# Mutating a helical minibinder against a DUF3168 domain-containing protein

A tyrosine on a short strand stood out at this site, which was otherwise made largely of an alanine-rich helix and proline-rich loops. The target was a DUF3168 domain-containing protein from Gammaproteobacteria, and the binder had 78 residues. All structures and outcomes here were computed, and none came from an assay.

Target: MNLDLRLTAAAATITPAFYPFPAPKDRPPLYVTYQRAGGRRHATLNSGAGAERGTFQIDVWGAKKGAVRELAEKLKDGLPDLLRVGDLSDNPDDYEADTSLHRASFDVTIWG

Starting binder: SLTIADFGLSEEMYSYAFANIRSLFENFYGYSEEMSREEFKAIMLNPDEEVEGSDLAEYVREFARELLAILIKRLADQ

Predicted complex (target, then binder):
Amino acid sequence: MNLDLRLTAAAATITPAFYPFPAPKDRPPLYVTYQRAGGRRHATLNSGAGAERGTFQIDVWGAKKGAVRELAEKLKDGLPDLLRVGDLSDNPDDYEADTSLHRASFDVTIWG
Amino acid sequence: SLTIADFGLSEEMYSYAFANIRSLFENFYGYSEEMSREEFKAIMLNPDEEVEGSDLAEYVREFARELLAILIKRLADQ
Repeated sequence: MNLDLRLTAAAATITPAFYPFPAPKDRPPLYVTYQRAGGRRHATLNSGAGAERGTFQIDVWGAKKGAVRELAEKLKDGLPDLLRVGDLSDNPDDYEADTSLHRASFDVTIWG
Repeated sequence: SLTIADFGLSEEMYSYAFANIRSLFENFYGYSEEMSREEFKAIMLNPDEEVEGSDLAEYVREFARELLAILIKRLADQ
């Protein structure tokens, strides 16, 4: 099972603006990107039957800090109800001066 | 049985989903394929119809099945 697809399907029920990094050109002013964050990748696996595990960095971007925080909280509250979440931890907030966008960020570990 | 159409998703939602899935496909496969929005929506609404496959069409069917499962779960949990 593709964990990226599962994450995208769950997130679509929370926000339509959820994209693999980097965001497309026509993204809205408030949007979310995700990307694989660290963890293992070893090609040896056998036919392990189980679900796979993946850790994703999820970043919410927008011009208004309050809207960014609100959407990030909505994702952090909603995704565990829709996915098998193993861990979820906040990363520092940031501000990108070149685009004038605030960023809220967290990592989430999900099973497939 | 339920389909994605039964959940009344807006055209805006289909448009964003279309962009999301094309981006995800391109990141996963390393190339892009042509697909119209109409074709995307047709696959989303009937993902079990067997169609000779492009890789993107198969990816869209998988997404549609995952999304439908999520929508049904949310409805059941109300």

The binder met the target with helices 1 and 3. Each trial was built on, and compared with, the best design so far.

## Trial 1: I70N

I70N on the binder sent predicted binding sharply up and was carried forward. Ile70, on helix 3, had rested against target Ala9, Ala10, Thr13 and Leu82. Asn70 still touched Leu82 and hydrogen-bonded to the Ala9 backbone. That bond probably suited the spot better than plain hydrophobic packing, even though binder Glu66 lost its salt bridge to target Arg6.

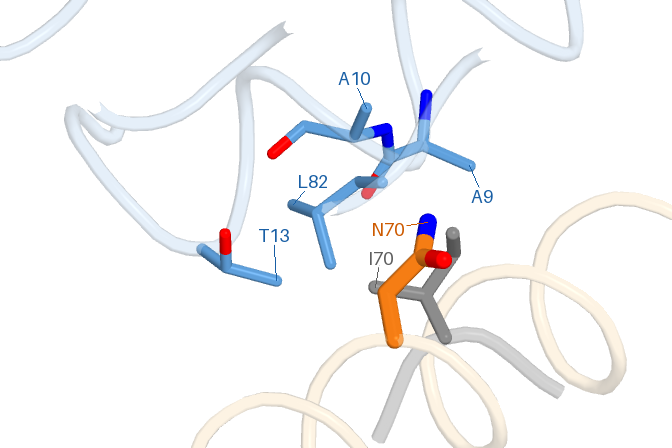
I70N beside target Ala9, Ala10, Thr13 and Leu82, with the old side chain gray, the new one orange and target residues blue. Each close-up shows one of several predicted models, with close polar atoms joined by dashes; the text goes by what most predictions agree on, which may be fewer bonds.

## Trial 2: A19Q and Y59M

The A19Q and Y59M variant gained predicted affinity, and both mutations were kept. On helix 1, Ala19 had made no lasting contact, whereas Gln19 hydrogen-bonded to target Tyr19. On helix 3, Met59 only grazed target Leu5, where the tyrosine had packed. The new bond was a plausible cause, but neither mutation was tried alone.

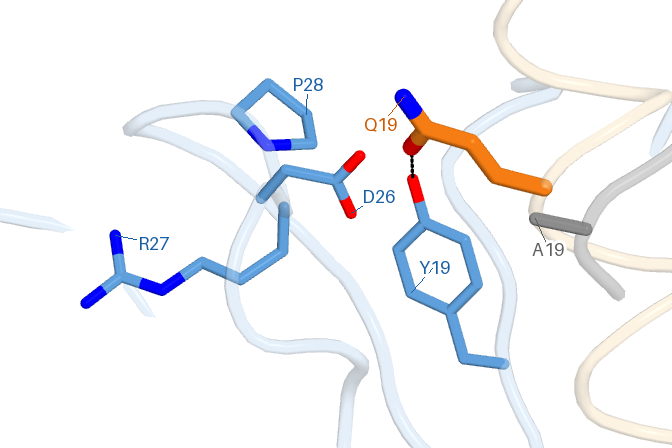
A19Q with target Tyr19, Asp26, Arg27 and Pro28.

## Trial 3: L24I and N70V

The modelled effect of L24I with N70V was strongly unfavorable. Leu24, on helix 1, had touched target Asp4 and Leu5, while Ile24 met Met1, Leu5, Thr8 and Pro20. Val70 lay against target Ala9, Ala10 and Leu82, but its side chain could not hydrogen-bond, which likely contributed to the loss.

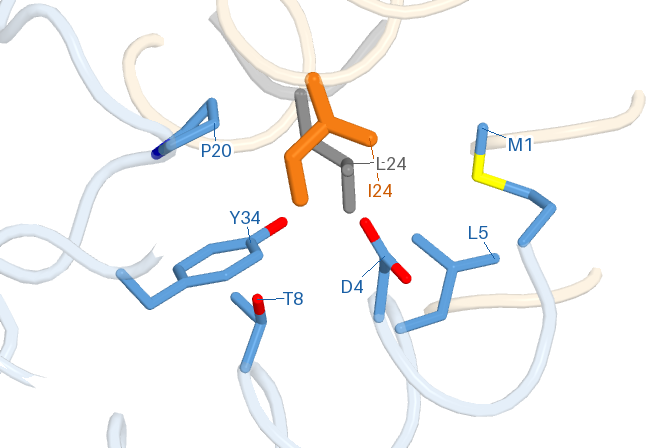
L24I with target Met1, Asp4, Leu5, Thr8 and Pro20.

## Trial 4: R74H

Computed against the best design so far, R74H was negative for binding. Arg74, late in helix 3, had hydrogen-bonded to both the backbone and side chain of target Thr13. His74 still touched Thr13 and Leu82 but made neither bond, presumably for lack of reach.

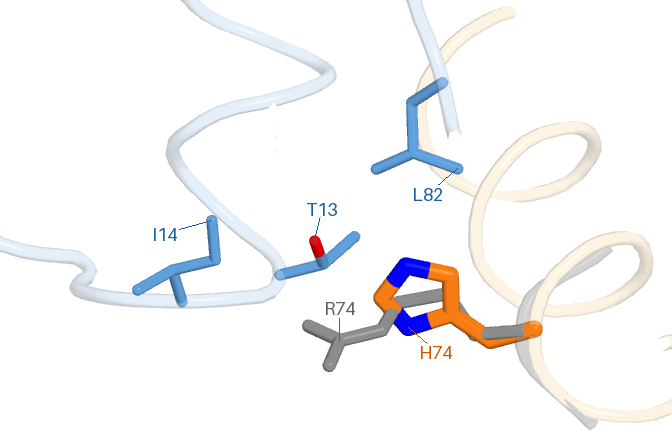
R74H with target Thr13, Ile14 and Leu82.

## Trial 5: F28Y and E62W

The outcome of F28Y with E62W was a predicted loss of binding. The ring at binder position 28, on helix 1, shifted from target Asn2 to Met1. Trp62, on helix 3, touched target Leu5 as the glutamate had, so its bulk found no new partner. Binder Phe63 also lost contact with target Ala12.

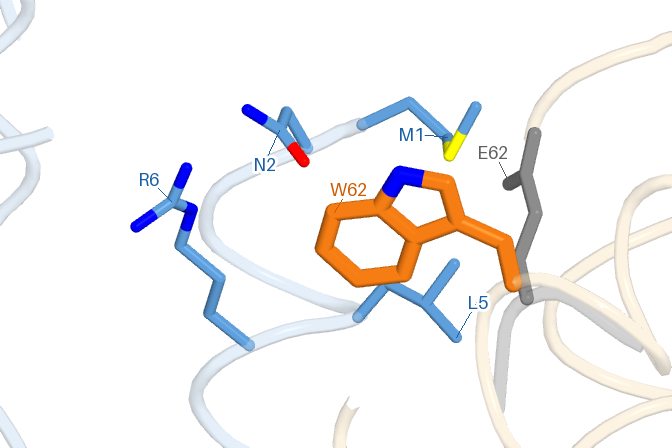
E62W with target Met1, Asn2, Leu5 and Arg6.

## Trial 6: L24Q and E66Q

L24Q with E66Q left the binder's modelled hold looser. Gln24 stayed against target Asp4 and Leu5 and added hydrogen bonds to Thr8 and Tyr34. Gln66, on helix 3, traded packing against target Met1 and Ala9 for a bond to the Arg6 backbone. The new bonds may not have repaid the cost of stripping water from these amides.

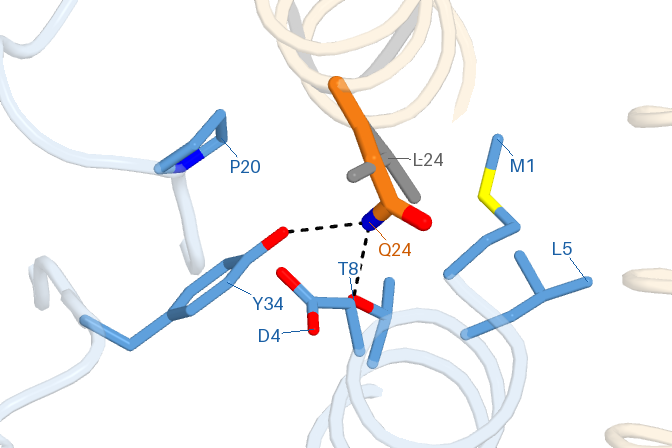
L24Q with target Asp4, Leu5, Thr8 and Tyr34.

## Trial 7: N70D and L71F

N70D and L71F on the binder brought predicted binding down. Asp70 bonded to the backbone of target Ala10 instead of Ala9, and Phe71 touched target Thr13 as the leucine had. Binder Arg74 gained a salt bridge to target Asp81 but lost its bond to the Thr13 backbone. That rearrangement, or partial burial of the new charge, could have been responsible.

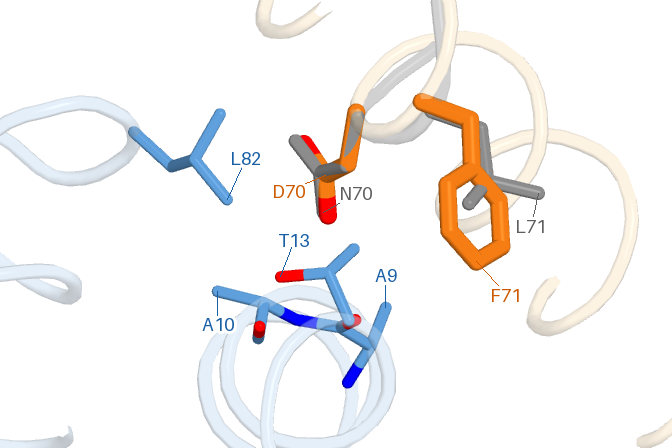
N70D and L71F with target Ala9, Ala10, Thr13 and Leu82.

## Trial 8: A17S and M59V

The A17S and M59V variant kept about the same predicted affinity and was not adopted. Before and after, binder position 17, on helix 1, only brushed target Pro16, and position 59 only brushed target Leu5. Both seemed too peripheral for these swaps to matter.

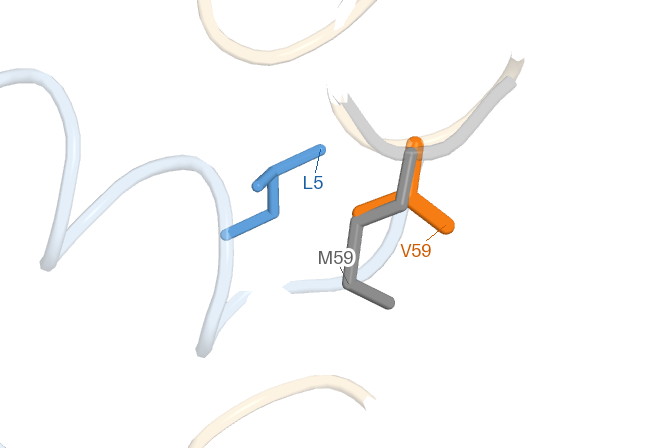
M59V with target Leu5.

## Trial 9: F63M

The computed effect of F63M was strongly unfavorable. Phe63, in the middle of helix 3, had covered target Leu5, Thr8, Ala9 and Ala12, while Met63 reached only Leu5 and Thr8. The small alanines probably left a shallow surface that a broad ring filled better than a thin, flexible chain.

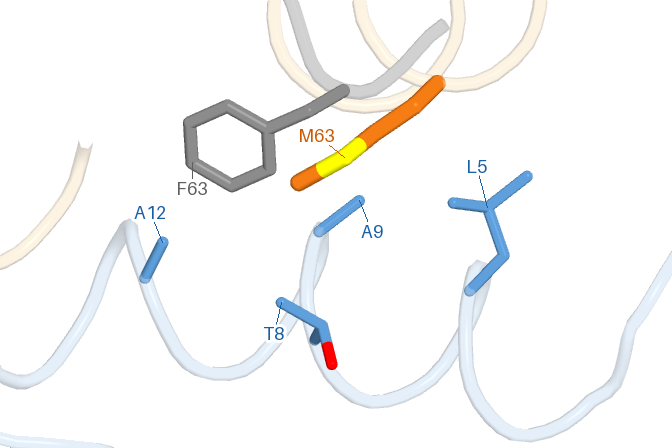
F63M with target Leu5, Thr8, Ala9 and Ala12.

## Trial 10: N27F

In the computed comparison, N27F came out negative for binding. Asn27, on helix 1, had leaned on target Pro20, whereas Phe27 found no stable contact. The larger ring apparently could not settle in the same place.

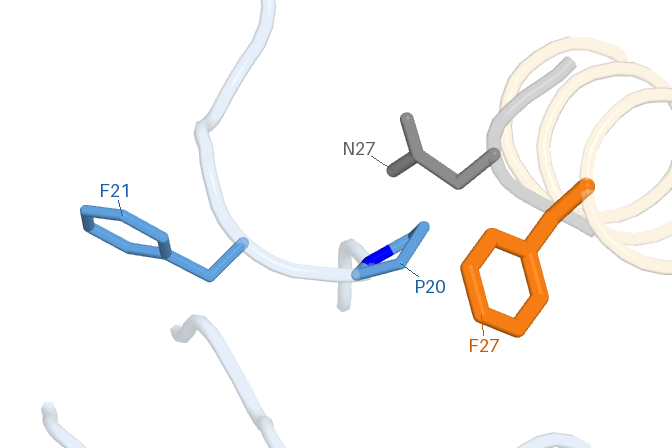
N27F with target Pro20 and Phe21.

## Trial 11: F28Q and E66V

The outcome of F28Q with E66V was a predicted gain in binding, and both were carried forward. Gln28 hydrogen-bonded to target Asn2, which the phenylalanine had merely touched. Val66 kept the contact with target Ala9 and gave up Met1. Pairing amide with amide may have helped, as may removing a charge beside an alanine.

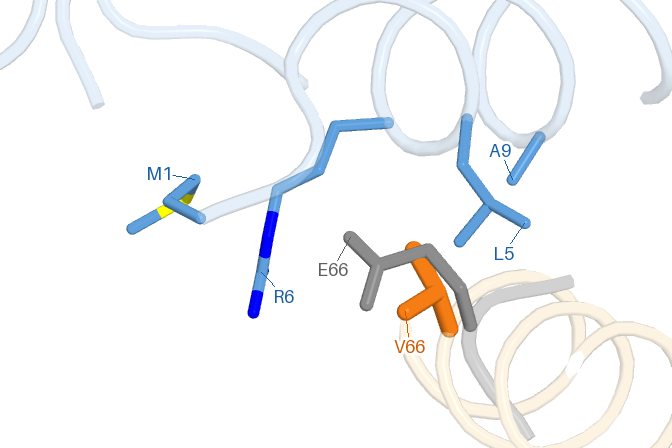
E66V with target Met1, Leu5, Arg6 and Ala9.

## Trial 12: N70Q

N70Q left the predicted hold much looser. With an extra methylene, the amide bonded to the backbone of target Arg6 instead of Ala9. Binder Leu71 and Arg74 stopped packing against target Thr13, and binder Lys73 left target Leu82. Side-chain length therefore seemed to matter along with the amide itself.

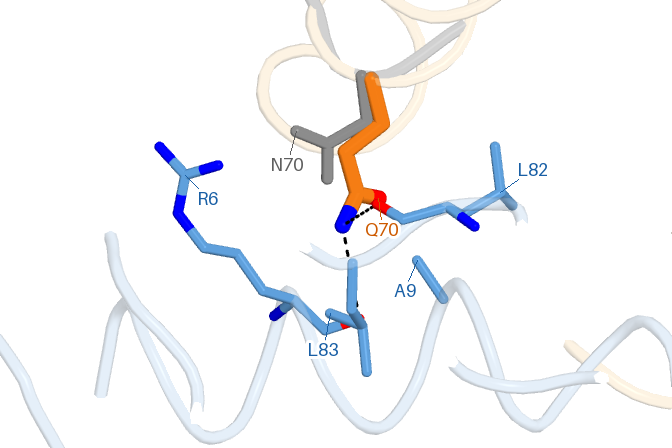
N70Q, with the old binder laid onto the new pose, beside target Arg6, Ala9, Leu82 and Leu83.

## Trial 13: L24Y and N70I

L24Y and N70I on the binder drove modelled binding far down. Tyr24 kept target Asp4 and Leu5 and added a hydrogen bond to Asn2. Ile70, the starting residue, again offered only packing in place of the bond to target Ala9. This agreed with trial 1, though the tyrosine's share remained unknown.

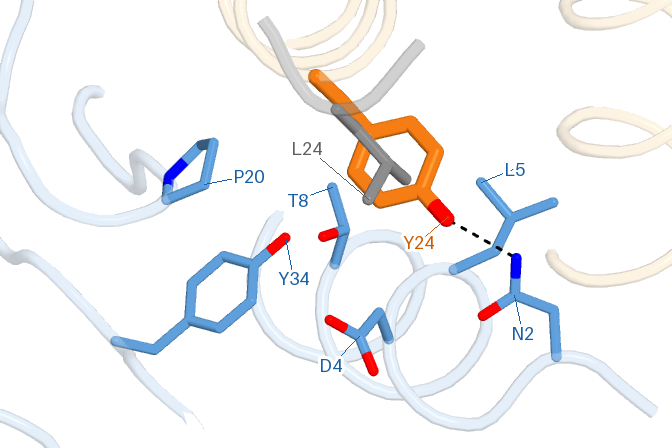
L24Y with target Asn2, Asp4, Leu5 and Thr8.

## Trial 14: F63L

The F63L variant lost predicted affinity. Leu63 held on to target Leu5 and Ala9 but not Thr8, and binder Gln19 lost its hydrogen bonds to target Tyr19 and Asp26. As with methionine, hydrophobicity alone did not appear to replace the ring's coverage.

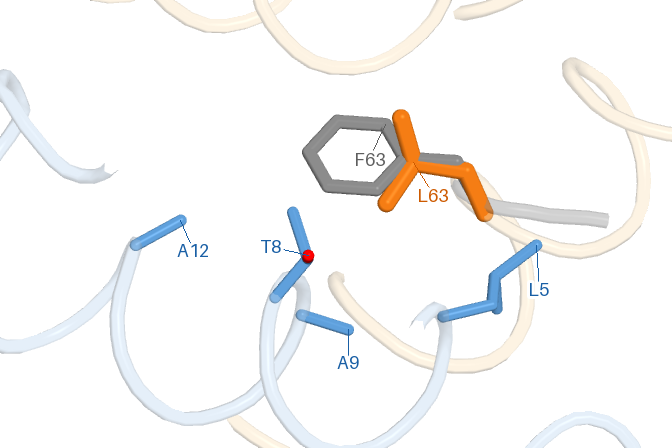
F63L with target Leu5, Thr8, Ala9 and Ala12.

## Trial 15: E62Q and N70L

The predicted effect of E62Q with N70L was heavily unfavorable. Gln62 kept only a faint touch on target Leu5. Leu70 sat against target Ala9, Ala10 and Leu82 without the backbone bond, just as valine and isoleucine had, which made it the likelier cause.

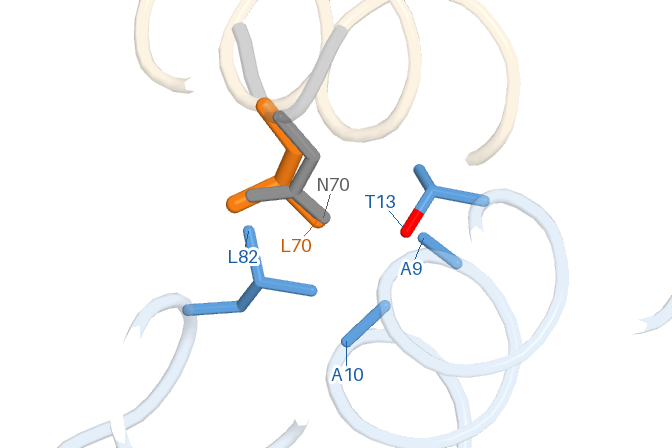
N70L with target Ala9, Ala10, Thr13 and Leu82.

## Trial 16: E62D and R74M

E62D with R74M was computed to be negative for binding. The shorter Asp62 hardly reached target Leu5. Met74 preserved the packing against target Thr13 and Leu82 but not the hydrogen bonds, echoing histidine. Either mutation could have contributed.

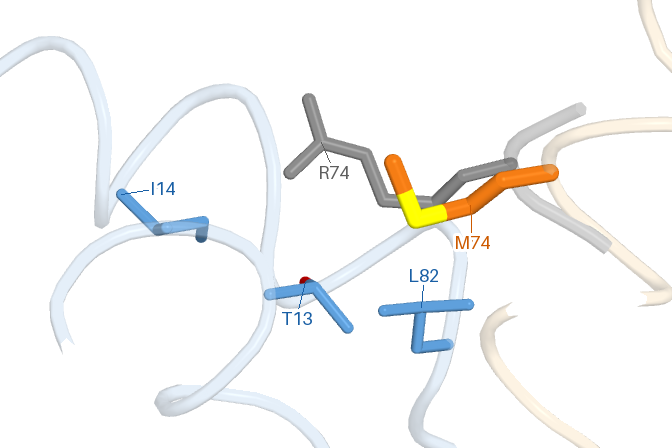
R74M with target Thr13, Ile14 and Leu82.

## Trial 17: L24V and F63L

The outcome of L24V with F63L was a large predicted loss of binding. Val24 gave up target Leu5 and only skimmed Asp4, Thr8 and Tyr34, while Leu63 again missed target Thr8. Since F63L alone had cost less, shortening binder residue 24 probably added to the damage.

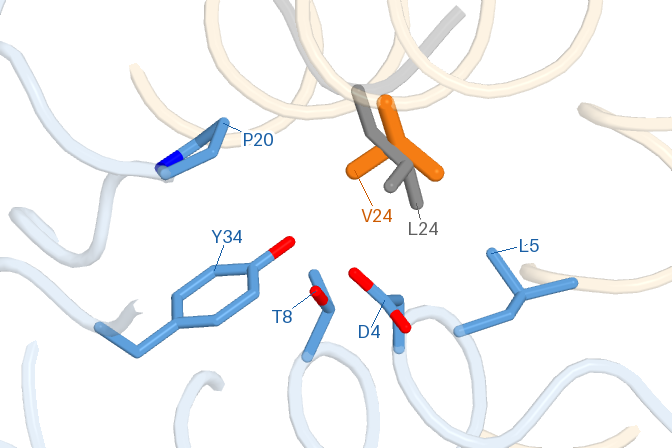
L24V with target Asp4, Leu5, Thr8 and Tyr34.

## Trial 18: M13F

M13F left the modelled hold tighter and was kept. Phe13, on helix 1, touched target Ala12 and Pro16, as the methionine had, so its partners alone did not explain the gain. A rigid aromatic ring may have sat better against the proline. Binder Gln19 also picked up packing against target Pro24 and Asp26 and a bond to the Asp26 backbone.

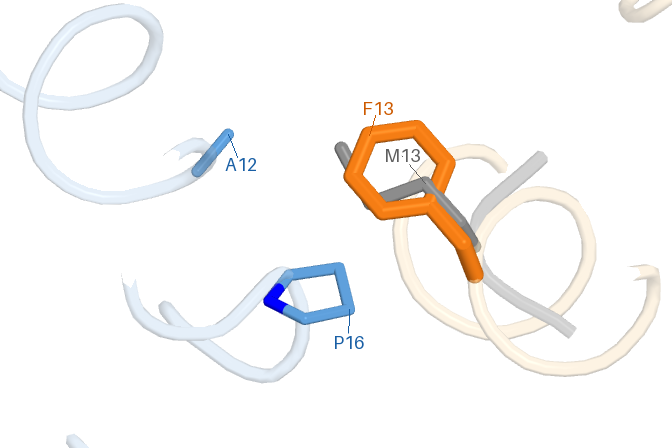
M13F with target Ala12 and Pro16.

## The design with I70N, A19Q, Y59M, F28Q, E66V and M13F

The best design overall came from trial 18. Its predicted binding was far better than the start's, and its interface was modelled with confidence.

Final binder: SLTIADFGLSEEFYSYAFQNIRSLFENQYGYSEEMSREEFKAIMLNPDEEVEGSDLAEMVREFARVLLANLIKRLADQ

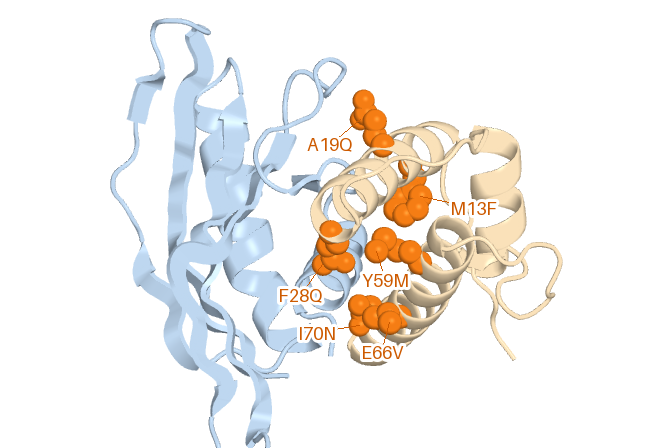
The whole final complex, with the target pale blue, the binder pale orange and side chains that differ from the start as orange spheres.

On binder helix 3, the predictions favored an aromatic ring at 63 over target Leu5, Thr8, Ala9 and Ala12, asparagine at 70 to bond to the target's Ala9 backbone, and arginine at 74 to bond to target Thr13. On helix 1, they favored phenylalanine at 13 and leucine at 24. Binder Asn20, never varied, bonded to the backbone of target Pro16 and Phe18 in both the starting and final designs. Glutamines at 19 and 28 and valine at 66 were supported only as parts of paired mutations.

The predictions argued against aliphatic replacements for binder Phe63, a longer amide at 70, a bulky ring at 27 and losing the hydrogen bonds at 74. Paired mutations also suggested avoiding hydrophobic or acidic residues at 70, and beta-branched, polar or aromatic ones at 24.